User: The target is UPF0102 protein DCR49_06690, from Delongbacteria bacterium.

Target sequence: MVTSKTDNKKTGNMGEDIAAQFLEDKGFRIIQRNFRYSTFGEIDIIAKQNEYLVFIEVKTYKTEEFGEPFLLVNRKKQEKIRKLAQIFMLQKKITDIDCRFDVIGIKIGKGDLGNLINHIDNAF

Starting minibinder: GLTAEERYEFAYMDAIIAFMRTALDLKRDIRRGRATPEVLEEYRQKFENVLREFLEDVKEIVENPDEQ

A model of the two together, with the target as the first chain:
Amino acid sequence: MVTSKTDNKKTGNMGEDIAAQFLEDKGFRIIQRNFRYSTFGEIDIIAKQNEYLVFIEVKTYKTEEFGEPFLLVNRKKQEKIRKLAQIFMLQKKITDIDCRFDVIGIKIGKGDLGNLINHIDNAF
Amino acid sequence: GLTAEERYEFAYMDAIIAFMRTALDLKRDIRRGRATPEVLEEYRQKFENVLREFLEDVKEIVENPDEQ
């Protein structure tokens, strides 16, 4: 049994799709996915909920070590996401909306088992 | 902390953000007929400040490559 980079990418893509559907089911409106600017990085999901523009980091897990500490986004990544959000808002000329940064953890189910989803509002 | 390369990347992102914001504000003033000589001088100073801040950040990175 050997996990490859291709398998990890498929898992990550599945996790993001699951998160997007989860958000839509909760009434979020997906604005954009995989927003990138230059070589600075990317924001996984940008969505609107009520009066908030929400920037979402998706973390996909396969391990039993799933928990709140593993859902934390390190400070470097937080700062990159904040700057990317500013760039997105400038490009879209968005000036009068409150922003929020969320994290969604996805543990992909096996066989008939459902997925486990943990959504942390205002994660940072 | 951050490596010198990471600090440079963040300084670069900050400069891009400040430039974009300033340029969009200027475009809005032009479109609304508010770009008087006095307003254009204010924007000149704003753009100079963006560049100055970036170069000061770069100088600090070069002088202190191991800052935490």

Expert: All structures and outcomes here are computed, and none has been checked by experiment.

User: The first step is D14->Q. In the binder's first helix, D14 forms a salt bridge with the target's K83. What happens?

Expert: The edit is predicted to destabilize the complex severely, and the model cannot place the binder with confidence. Glutamine can form hydrogen bonds but has no charge, so losing the ion pair is the likely cause. The starting design remains the parent, the best design so far, on which each edit is made.

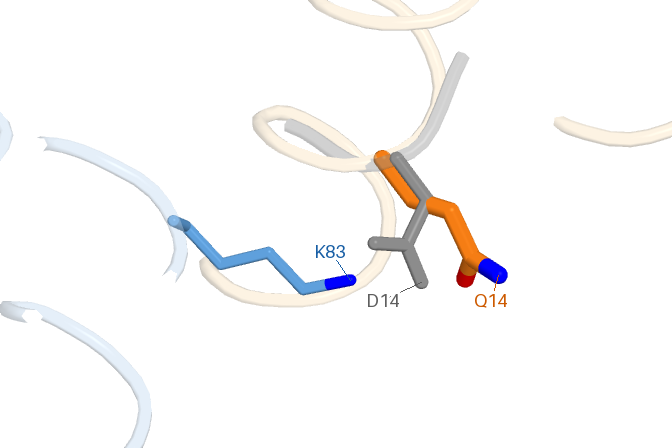
D14->Q beside the target's K83, with the old side chain in gray, the new one in orange and target residues in blue. Here and below, any dashes link polar atoms that lie close in one sampled model; the discussion ignores those that don't recur across predictions.

User: What about E6->D? Earlier in the same helix, E6 lies against the target's K76 and pairs with its charge.

Expert: This design comes out ahead in the prediction and becomes the parent. D6 keeps both the contact and the salt bridge with K76. The shorter acid may hold the charge in place with less flexibility, though the contacts alone don't explain the gain.

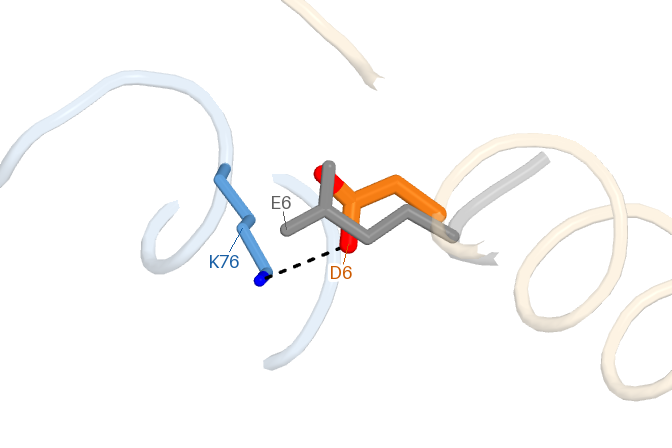
E6->D with the target's K76.

User: And F10->D? The binder's F10 rests among the target's K76, E79, K80 and K83.

Expert: It is predicted to bind far worse. D10 makes a salt bridge with K83 but gives up the ring's packing. Elsewhere, the binder's R21 gains a hydrogen bond to the target's Q86, while its L2 loses K76. The ring probably covers the hydrocarbon stems of these long target side chains, a job that a small acid cannot do.

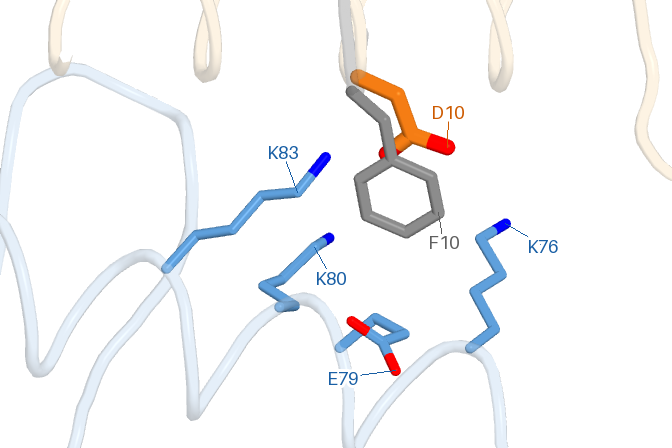
F10->D with the target's K76, E79, K80 and K83.

User: Further along the binder's helix, M20 touches the target's I87 and L90. How does M20->Y do?

Expert: It is inferior by the score. Y20 keeps L90 and reaches the target's Q91, but loses I87. Flexible methionine may fit this hydrophobic pair more closely than a rigid ring can.

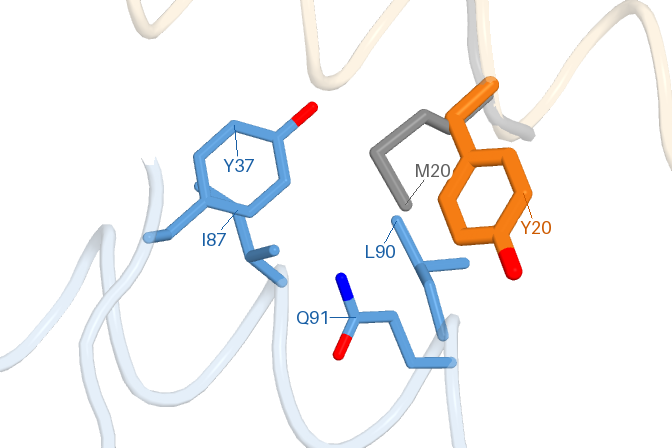
M20->Y with the target's Y37, I87, L90 and Q91.

User: The binder's I17 sits against the target's K83, Q86 and I87. What does I17->D do?

Expert: The variant falls far behind in the prediction, with no reliable placement on the target. Although K83 is nearby, aspartate would remove hydrophobic contact with I87 and partly bury a charge, which is probably too costly.

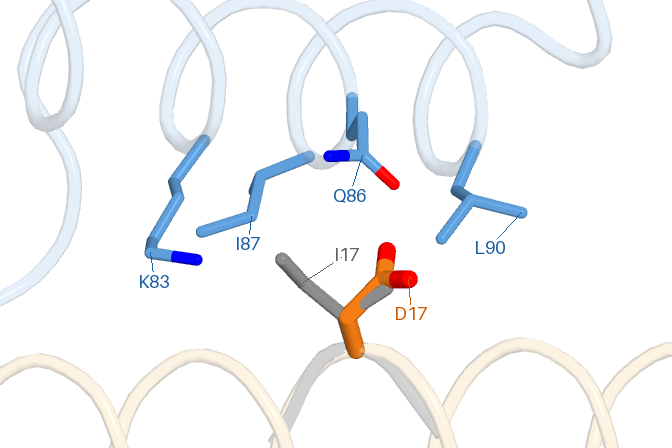
I17->D, laid onto the parent's pose, with the target's K83, Q86, I87 and L90.

User: Next is K27->E. The binder's K27 lies close to another positive charge, K93 on a target loop.

Expert: This edit is predicted to stabilize the complex, and it joins E6->D in the parent. E27 forms a salt bridge with K93. Turning a repulsion into an attraction is the likely source of the gain.

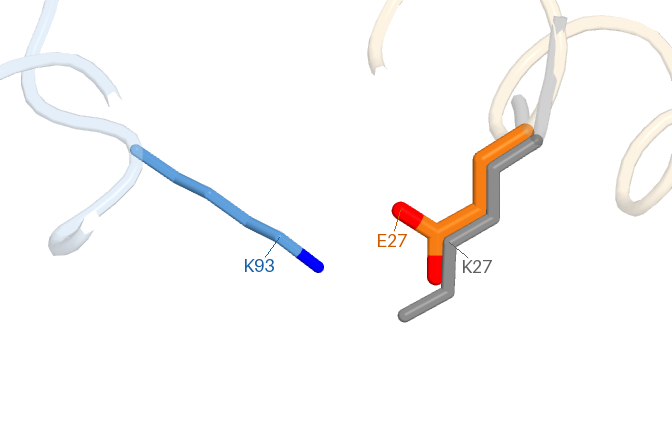
K27->E with the target's K93.

User: What if the step is D14->E, at the binder aspartate that pairs with the target's K83?

Expert: The design is predicted to bind more weakly, so D14 stays. E14 keeps the salt bridge and also lies against K83, so the contacts don't account for the loss. Since glutamate costs less than glutamine did, charge seems to matter most, with aspartate's shorter reach perhaps giving better geometry.

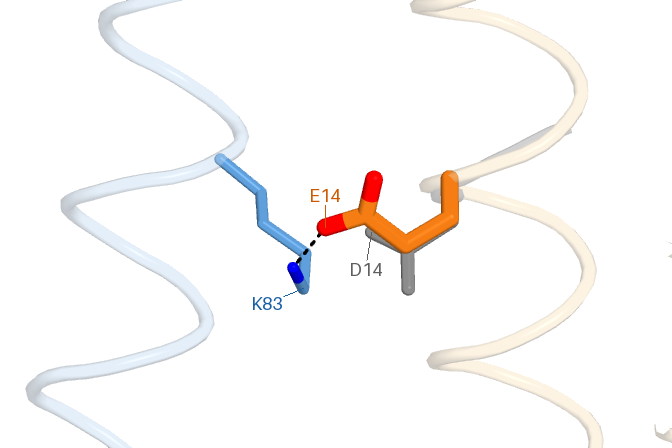
D14->E with the target's K83.

User: How about F10->E, replacing the binder ring that contacts the target's K76, E79, K80 and K83?

Expert: It comes out behind the parent. E10 only grazes K83, and the binder's L2 again loses K76. As with aspartate, an acid seems a poor substitute for a broad nonpolar surface, even with lysines all around.

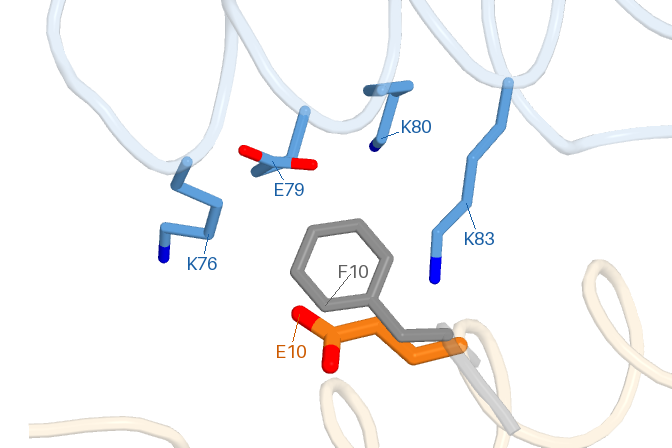
F10->E with the target's K76, E79, K80 and K83.

User: The binder's M13 nestles against the target's F40, K83 and L84. What comes of M13->N?

Expert: Predicted binding is much worse, and the model finds no convincing arrangement of the complex. Methionine appears to fill a hydrophobic spot between the target's strand and helix. Asparagine is shorter and polar, so it would probably leave a gap and bury its amide without good partners.

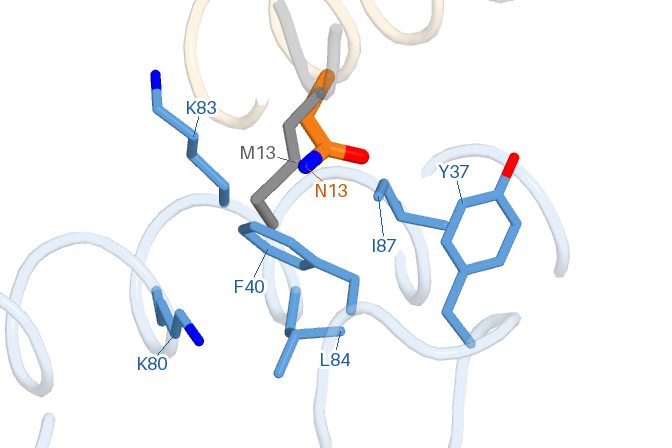
M13->N with the target's Y37, F40, K80, K83, L84 and I87.

User: Now D6->W. The binder's D6 touches the target's K76 and forms a salt bridge with it.

Expert: By the score, this one is inferior to the parent. W6 still lies against K76, but the salt bridge is gone, as is the contact between the binder's L2 and K76. An aromatic ring can interact favorably with lysine, yet here that apparently doesn't make up for the ion pair.

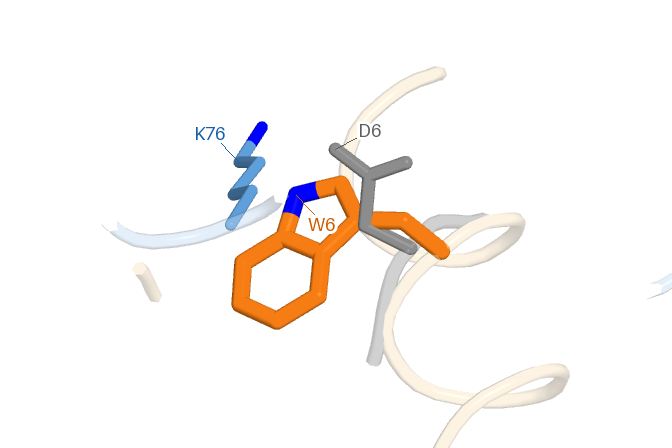
D6->W with the target's K76.

User: The binder's Y12 leans on F40, in a strand of the target. What is the result of Y12->Q?

Expert: The variant is predicted to bind more tightly, so the parent now carries E6->D, K27->E and Y12->Q. Q12 still touches F40, and the binder's I17 gains contact with the target's L90. The slimmer side chain may let the helix settle a little differently. In any case, F40 doesn't seem to need an aromatic partner at this position.

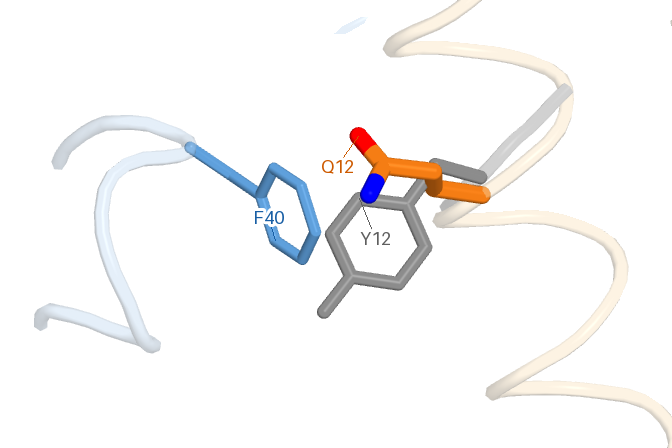
Y12->Q with the target's F40.

User: What about M13->K, at the binder methionine that meets the target's F40, K83 and L84?

Expert: This is predicted to destabilize the complex greatly, leaving the binder's position uncertain. Lysine is about as long as methionine, but would bring a positive charge into a hydrophobic spot beside the target's K80 and K83. Taken with asparagine, it suggests that the site needs a nonpolar side chain and that length alone is not enough.

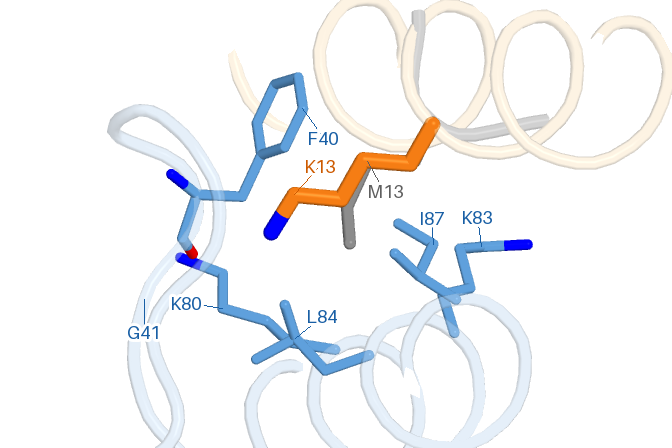
M13->K, laid onto the parent's pose, with the target's F40, G41, K80, K83, L84 and I87.

User: The binder's E9 touches the target's F40 and makes a salt bridge with its K80. How does E9->S fare?

Expert: It is predicted to bind worse. S9 has only a faint contact with F40 and no bridge to K80. Glutamate likely does two jobs, with its stem against the ring and its tip at the lysine, and serine lacks both the reach and the charge.

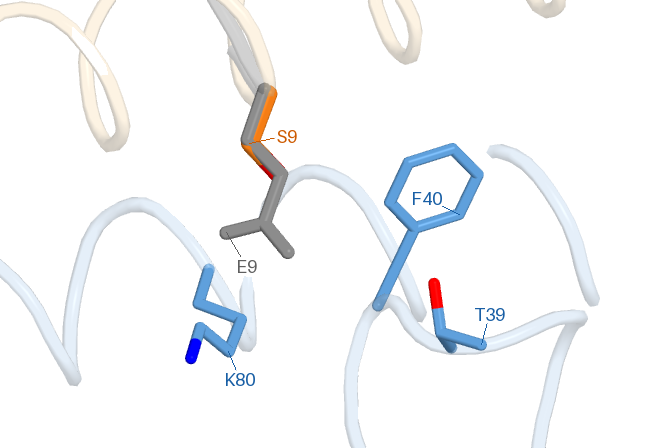
E9->S with the target's T39, F40 and K80.

User: And D14->F, in place of the binder's salt bridge to the target's K83?

Expert: The prediction puts it far behind, with no trustworthy binding position. Both uncharged replacements here cost far more than glutamate does, which points to the negative charge facing K83 as the key feature.

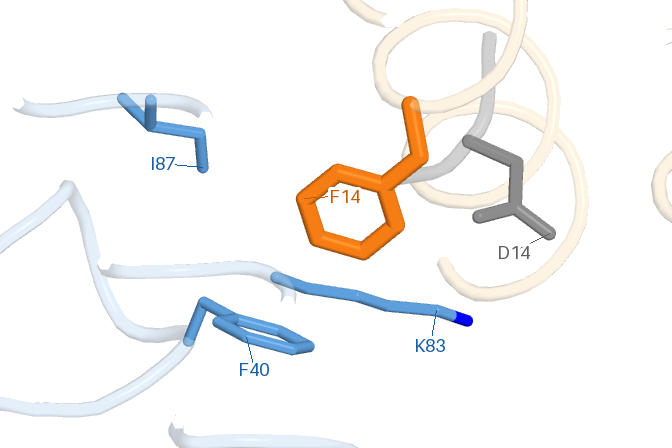
D14->F with the target's F40, K83 and I87.

User: What does D6->Y give? The binder's D6 is still paired with the target's K76.

Expert: The design is far inferior by the score. Y6 touches K76 without a salt bridge, and the binder's F10 loses its contact with that lysine. As with tryptophan, the missing charge is the likely problem, though the contacts don't clearly show why tyrosine costs more.

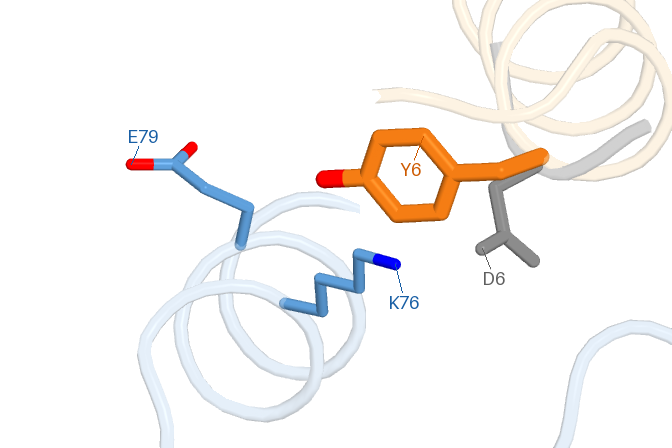
D6->Y with the target's K76 and E79.

User: What happens with F10->E now that the parent includes Q12? The binder's F10 still meets the target's K76, E79, K80 and K83.

Expert: It is predicted to bind much more weakly, a larger loss than against the earlier parent. E10 again just brushes K83, and the binder's I17 loses its contact with the target's L90. The likely cause is again the missing ring, which may also support the fit further along the helix.

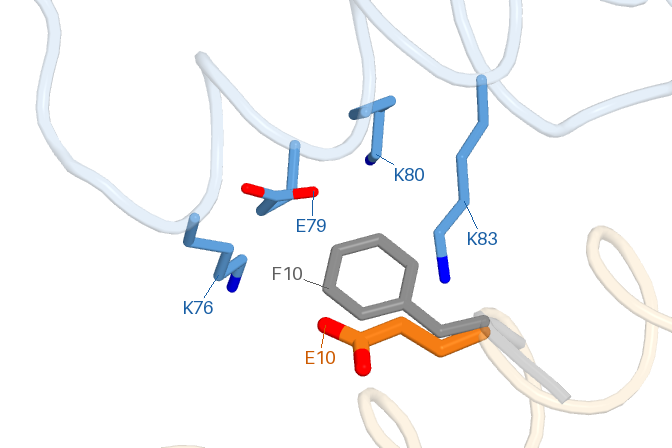
F10->E in the Q12 parent, with the target's K76, E79, K80 and K83.

User: Which design is best overall?

Expert: The one carrying E6->D, K27->E and Y12->Q. It is far superior to the start by the score, and its interface is modelled with confidence.

Final sequence: GLTAEDRYEFAQMDAIIAFMRTALDLERDIRRGRATPEVLEEYRQKFENVLREFLEDVKEIVENPDEQ

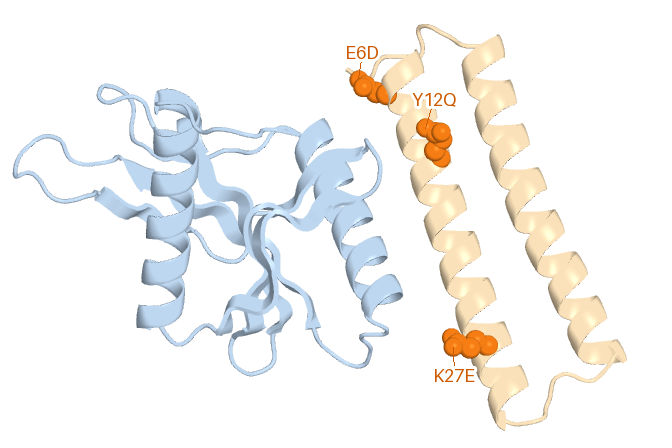
The whole final complex, with the target in pale blue, the binder in pale orange and the side chains that differ from the start as orange spheres.

User: So what does this target want from a binder?

Expert: The predictions favor a helix with a nonpolar center and acids placed to meet the target's lysines. The center is the binder's F10 against the stems of K76, E79, K80 and K83, its M13 against F40 and L84, its I17 against I87 and L90, and its M20 against the same pair. The polar or charged replacements tried at 10, 13 and 17 all fare worse, and methionine is preferred to tyrosine at 20.

Around that center, the favored pairs are binder D6 with target K76, E9 with K80, D14 with K83 and E27 with K93. Aspartate comes out ahead of glutamate at both 6 and 14, and glutamine is preferred to tyrosine at 12, beside the target's F40.

The predictions argue against removing those acids, trading the central packing for an extra salt bridge, or placing a positive charge near the target's lysines. The binder's R31 still sits close to the target's K93, but no edit tests it, so any gain from changing it is conjecture.